Q: How does a helical minibinder grip a surface where hydrophobic strand residues lie among charged and polar side chains? The target is an immunoglobulin I-set domain protein from Metastrongylidae.

Target sequence: MDLVVITSPSIQPEKLNITAELRKTVVLPCDAIGIPEPVISWVKAPSNRIEPNEKYQFIGTSLAVRNVLPTDTGFYHCIAKSEAGQAIGYRHLLVDSEFEDADPSYIYTTR

Starting binder sequence: DLRPIADFFDRLSEAFERLRDEPLEAPRRAMEELLREFRRRNPGVSARQFAELRRAAFRYFEFEAALRQ

A: It has to cover nonpolar groups, such as the target's Val27 and Ile59, while accommodating charged ones, such as Glu37, Glu54 and Arg66. Its first and third helices face this site. All structures and outcomes here come from computation, not experiment.

Q: Take the binder's serine 13 to asparagine. Ser13, in the first helix, hydrogen-bonds to the target's Arg66. Is the predicted effect on affinity enhancing, neutral or detrimental?

A: Strongly detrimental. No reliable binding arrangement emerges. Asparagine can also accept hydrogen bonds, but its larger amide may not fit where the hydroxyl does.

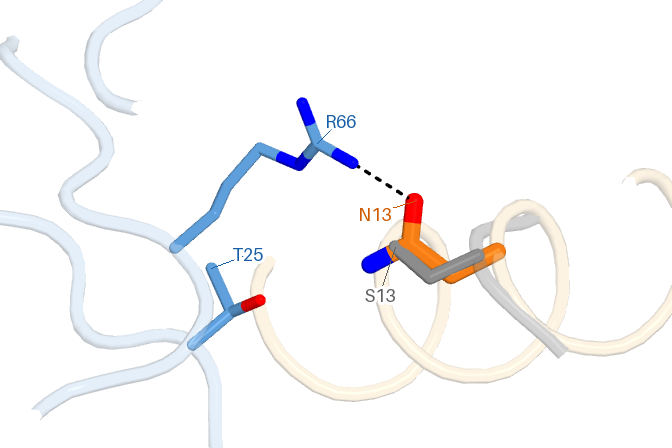
Serine 13 to asparagine near Thr25 and Arg66, with the old side chain gray, the new one orange and target residues blue. The close-ups each come from a single predicted structure, whose polar contacts are dashed; the description keeps to bonds found in a majority of the models.

Q: In the third helix, Arg59 rests against the target's Pro52. Does arginine 59 to glutamine enhance predicted affinity over the parent sequence, the best so far?

A: Yes, and it becomes the parent sequence. Gln59 only grazes the target's Gln57, so the contacts don't explain the gain.

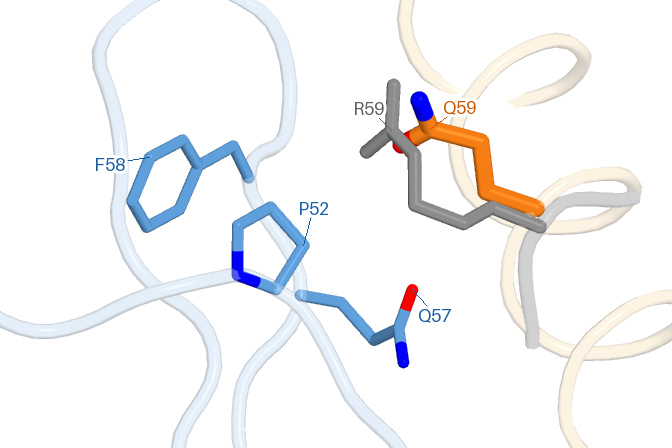
Arginine 59 to glutamine, with the target's Pro52, Gln57 and Phe58.

Q: Consider arginine 3 to alanine with alanine 56 to leucine. Arg3 has no lasting target contact, while Ala56 lies against the target's Ile59. Is this a predicted improvement?

A: No, a large step backward, with no dependable placement of the binder. Leucine may crowd the target strand, though the two changes aren't separated.

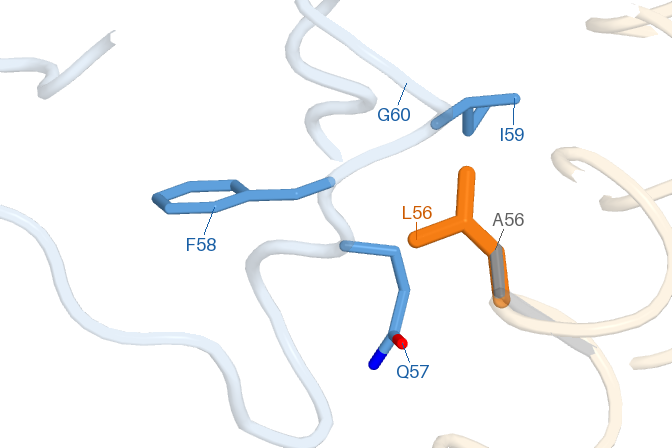
Alanine 56 to leucine, overlaid on the parent's pose near target residues Gln57 to Gly60.

Q: The binder's Glu64 just brushes the target's Glu54. Is the predicted effect of glutamate 64 to aspartate positive, negative or null?

A: Negative. Asp64 puts its carboxylate close to Glu54, and the shorter side chain probably has less freedom to escape the repulsion.

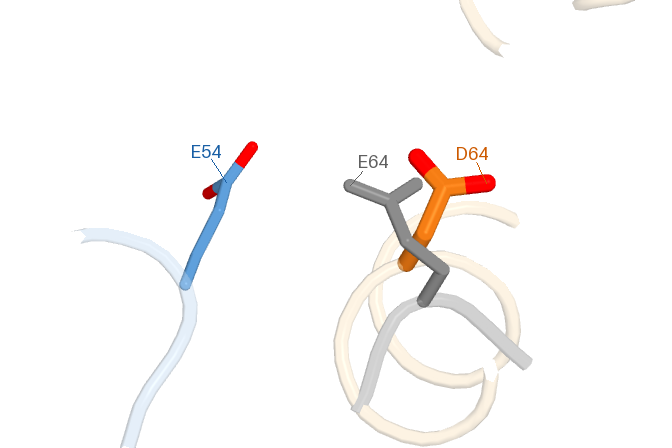
Glutamate 64 to aspartate, with the target's Glu54.

Q: How would you classify the predicted effect of alanine 56 to histidine, replacing the methyl group that meets the target's Ile59?

A: Strongly detrimental. The model cannot place the binder with confidence. Together with the leucine design, this suggests room for only a small side chain.

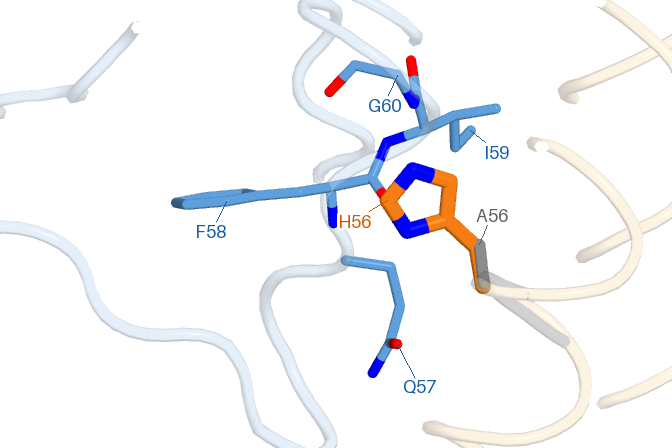
Alanine 56 to histidine, overlaid on the parent's pose near target residues Gln57 to Gly60.

Q: Serine 13 to leucine replaces the hydroxyl bonded to the target's Arg66. Is predicted affinity enhanced?

A: No, greatly diminished, and the binding geometry is uncertain. Leucine adds bulk and cannot accept the hydrogen bond, and either could be responsible.

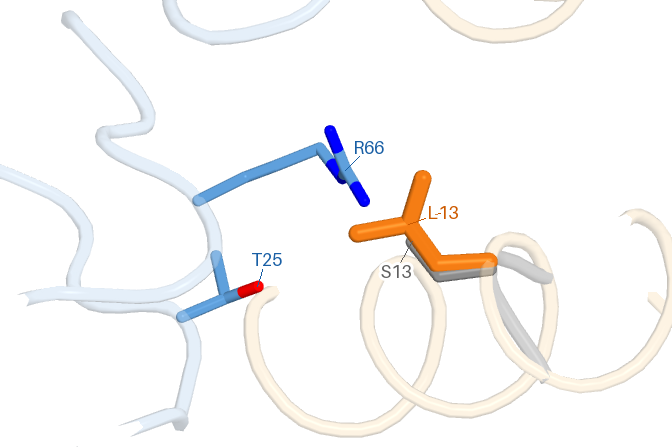
Serine 13 to leucine, overlaid on the parent's pose near the target's Thr25 and Arg66.

Q: The binder's Gln59 lightly contacts the target's Gln57. Is glutamine 59 to leucine a predicted improvement?

A: No, a major setback, without a convincing complex. This position may prefer a polar side chain, as arginine and glutamine both are, but the contacts don't settle it.

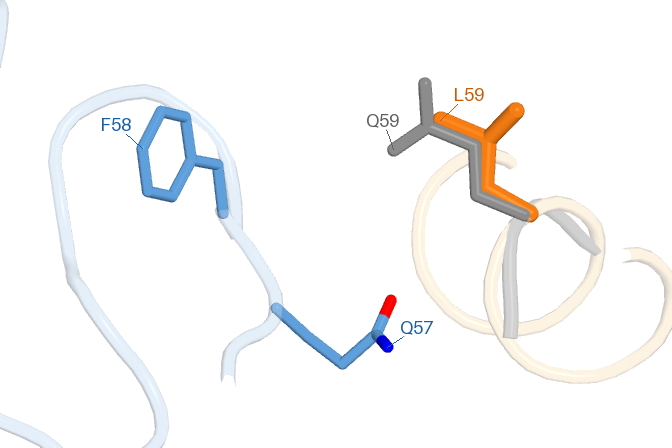
Glutamine 59 to leucine, overlaid on the parent's pose near the target's Gln57 and Phe58.

Q: In the third helix, Arg48 forms a salt bridge with the target's Glu37, and Glu52 lies against the target's Ile59 and Gly60. Is arginine 48 to leucine with glutamate 52 to tryptophan predicted to be positive, negative or null?

A: Strongly negative. No trustworthy pose results. Leucine cannot form the salt bridge and tryptophan may be too bulky, but their shares are unknown.

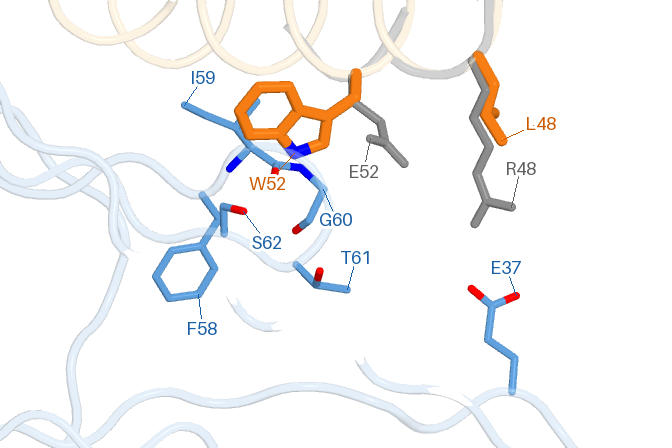
Arginine 48 to leucine and glutamate 52 to tryptophan, overlaid on the parent's pose near the target's Glu37, Ile59 and Gly60.

Q: The binder's Phe63 covers Pro52 and Asn53 in a target loop. Is phenylalanine 63 to tryptophan expected to be enhancing, neutral or detrimental?

A: Detrimental. Trp63 contacts the target's Glu54 instead. The larger ring apparently fits poorly over the proline, a good partner for aromatic rings.

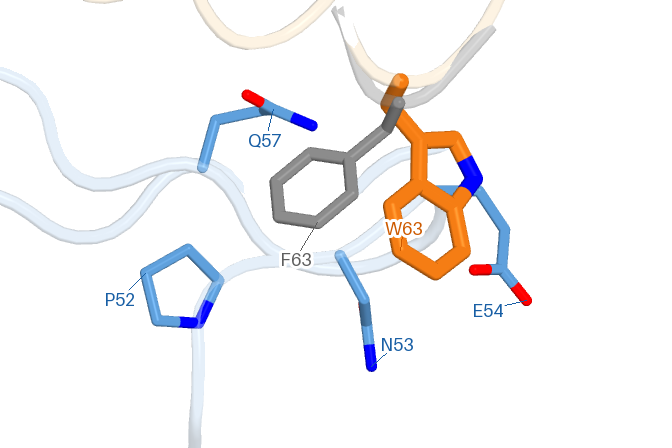
Phenylalanine 63 to tryptophan, with the target's Pro52, Asn53 and Glu54.

Q: Arginine 48 to glutamate reverses the charge paired with the target's Glu37. Does it enhance predicted affinity?

A: No, it diminishes it. Glu48 makes no persistent target contact, so the lost salt bridge is the likely cost.

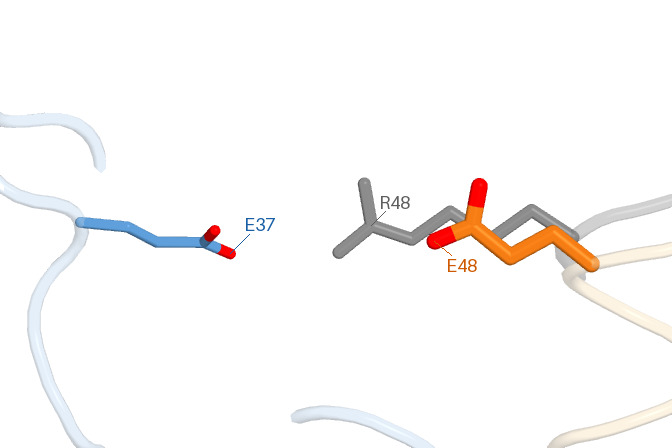
Arginine 48 to glutamate, with the target's Glu37.

Q: Take arginine 3 to tryptophan with aspartate 10 to valine. Arg3 has no regular partner. Asp10 contacts the target's Lys24 and Thr25, hydrogen-bonding to the threonine's side chain and backbone. Is this a predicted improvement?

A: No, it falls far behind, with no settled binding mode. Valine's side chain cannot make those hydrogen bonds, a plausible cause, although tryptophan may contribute.

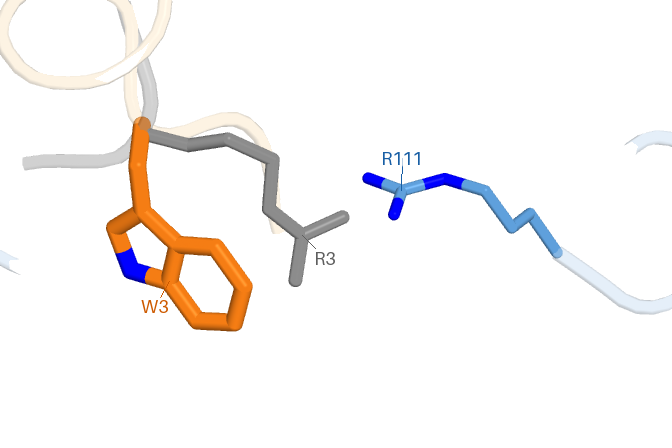
Arginine 3 to tryptophan, overlaid on the parent's pose with the target's Arg111.

Q: In the third helix, Tyr60 touches the target's Glu54, Gln57 and Arg66, and hydrogen-bonds to Arg66. Is the predicted effect of tyrosine 60 to leucine positive, negative or null?

A: Strongly positive, making this the parent sequence. Leu60 keeps the same neighbors without the hydrogen bond. Its compact, branched shape probably fits better against the nonpolar portions of their side chains.

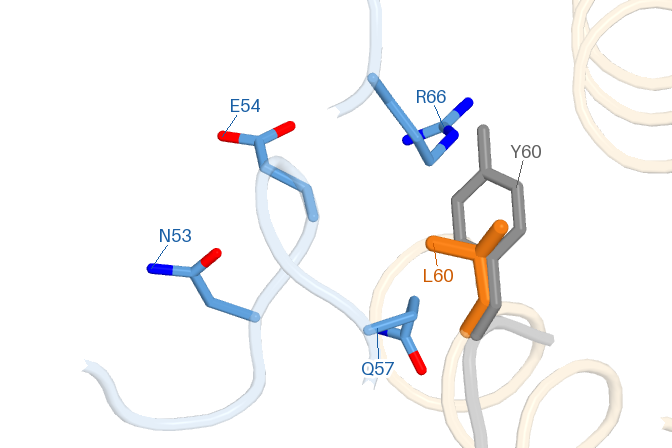
Tyrosine 60 to leucine, with the target's Glu54, Gln57 and Arg66.

Q: In the first helix, Phe9 sits among the target's Thr25, Gln57, Ile59 and Ala64. How would you classify the predicted effect of phenylalanine 9 to tryptophan?

A: Strongly detrimental. The binder has no credible position on the target. A space that phenylalanine already fills probably cannot take an indole.

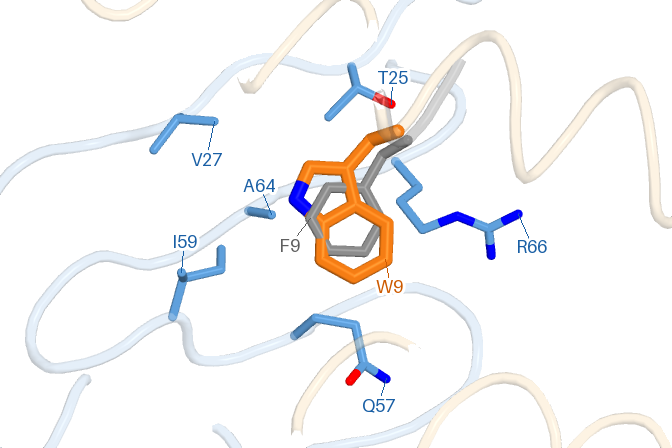
Phenylalanine 9 to tryptophan, overlaid on the parent's pose near the target's Thr25, Gln57, Ile59 and Ala64.

Q: The binder's Ile5 touches the target's Val27 and Ile59. Does isoleucine 5 to tyrosine enhance predicted affinity?

A: No, it is comparable, and the parent sequence stays. Tyr5 gives up Val27 but keeps Ile59, where its broad ring may make up the difference.

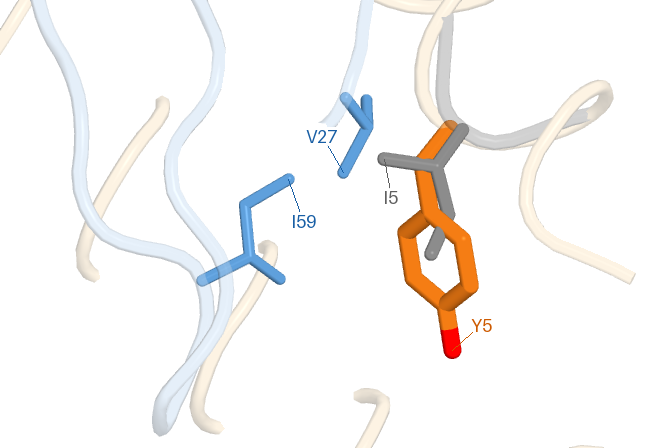
Isoleucine 5 to tyrosine, with the target's Val27 and Ile59.

Q: The binder's Leu60 meets the target's Glu54, Gln57 and Arg66. Is leucine 60 to methionine a predicted improvement?

A: No, a large step backward. Met60 retains only Arg66. Both residues are hydrophobic, so leucine's branched shape seems to matter.

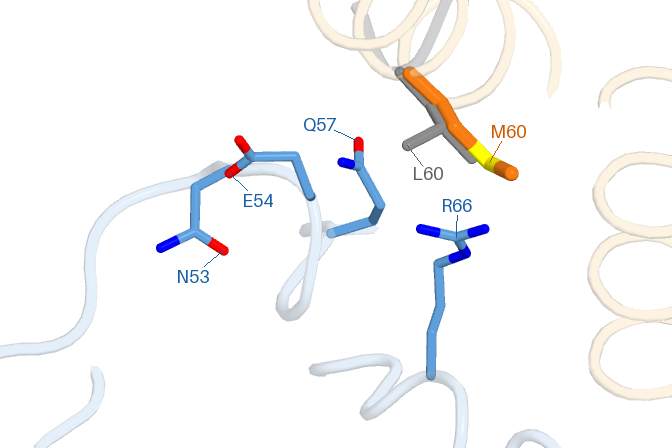
Leucine 60 to methionine, with the target's Glu54, Gln57 and Arg66.

Q: Consider leucine 60 to serine with phenylalanine 63 to leucine. Leu60 lies against the target's Glu54, Gln57 and Arg66, and Phe63 against its Pro52 and Asn53. Is the predicted effect positive, negative or null?

A: Negative. Ser60 hydrogen-bonds to Arg66, Leu63 keeps only Asn53, and the binder's Phe9 gains contact with Arg66. The new interactions apparently don't repay the packing lost across both positions.

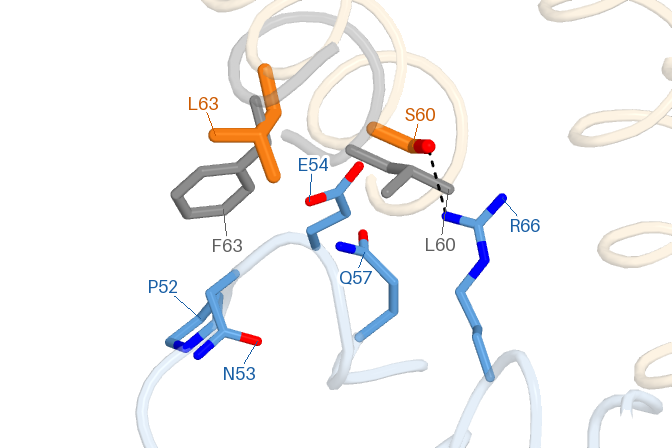
Leucine 60 to serine and phenylalanine 63 to leucine, with the target's Pro52, Asn53, Glu54, Gln57 and Arg66.

Q: The binder's Leu2 covers the target's Val27 and Pro29, and Ser13 hydrogen-bonds to the target's Arg66. Is leucine 2 to tyrosine with serine 13 to phenylalanine expected to be enhancing, neutral or detrimental?

A: Strongly detrimental. Tyr2 keeps its neighbors and adds a hydrogen bond to the target's Asp31. Phe13 rests against Arg66 without a hydrogen bond, and the binder's Leu53 loses the target's Ile59. Earlier designs make position 13 the likelier cause, though it isn't isolated here.

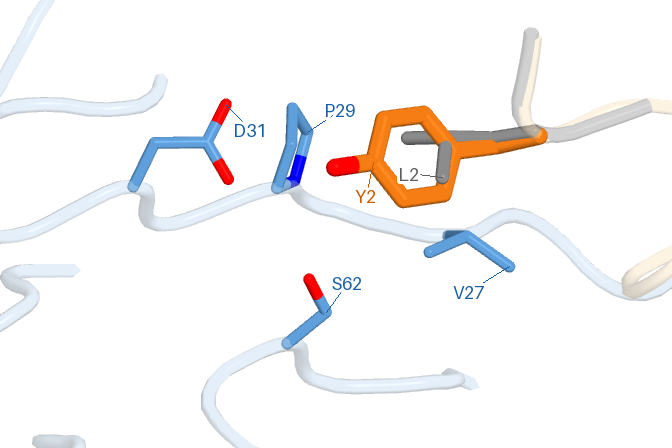
Leucine 2 to tyrosine, with the target's Val27, Pro29 and Asp31.

Q: The binder's Asp10 touches the target's Lys24 and hydrogen-bonds to Thr25. Does aspartate 10 to proline enhance predicted affinity?

A: No, it greatly diminishes it, leaving the pose unresolved. Proline removes the carboxylate and may also distort the first helix.

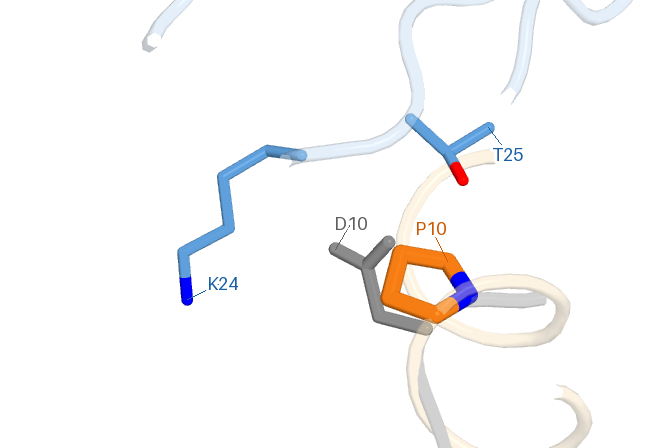
Aspartate 10 to proline, overlaid on the parent's pose near the target's Lys24 and Thr25.

Q: Take isoleucine 5 to tyrosine with leucine 67 to alanine. Ile5 touches the target's Val27 and Ile59, and Leu67, near the binder's end, touches the target's Glu54. Is this a predicted improvement?

A: Yes, and both changes are kept. Tyr5 lies against Ile59, while Ala67 only skims Glu54. Since tyrosine alone is neutral, the gain probably comes from alanine or the combination. Less hydrophobic bulk beside the carboxylate may help.

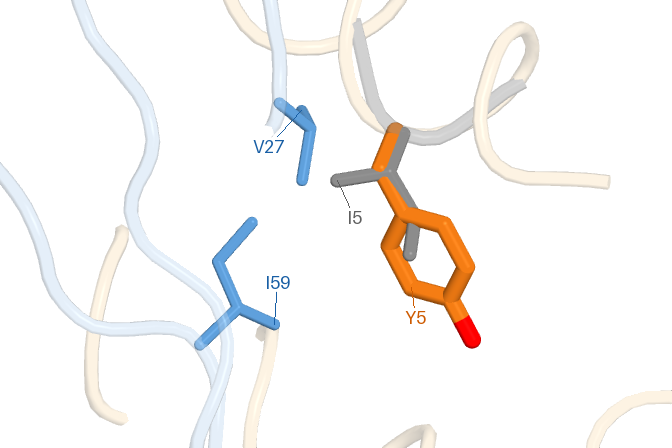
Isoleucine 5 to tyrosine, with the target's Val27 and Ile59.

Q: Which design is best overall?

A: That last one. It carries isoleucine 5 to tyrosine, arginine 59 to glutamine, tyrosine 60 to leucine and leucine 67 to alanine. It is predicted to bind far better than the start, with a confidently modelled interface.

Final binder sequence: DLRPYADFFDRLSEAFERLRDEPLEAPRRAMEELLREFRRRNPGVSARQFAELRRAAFQLFEFEAAARQ

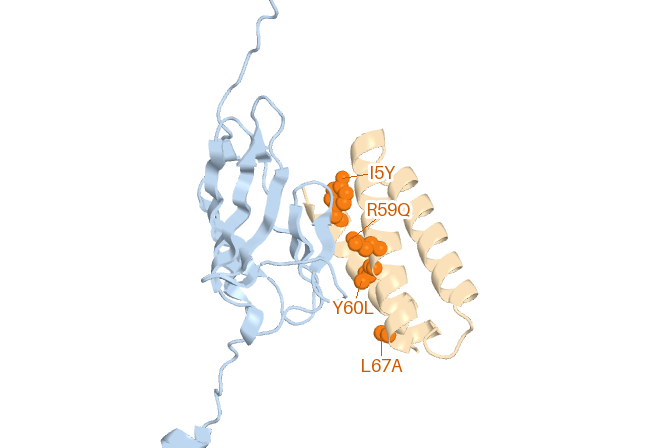
The final complex, with the target pale blue, the binder pale orange and side chains that differ from the start as orange spheres.

Q: What does this target want from a binder?

A: In the first helix, the predictions favor Phe9 on the target's strand surface around Ile59, with Leu2 over Val27 and Pro29 and either isoleucine or tyrosine at position 5. They also favor Asp10 hydrogen-bonding to the target's Thr25 and a small Ser13 hydrogen-bonding to its Arg66.

In the third helix, they favor a positive Arg48 opposite the target's Glu37, a small Ala56, a polar Gln59 and Phe63 over the target's Pro52. Branched Leu60 gives the largest predicted gain, despite giving up a hydrogen bond. Alanine suits position 67, at least alongside Tyr5.

They disfavor larger side chains at binder positions 9, 13, 56 and 63, leucine at 59, methionine at 60 and proline at 10. They also weigh against placing a carboxylate close to the target's Glu54 or opposite its Glu37.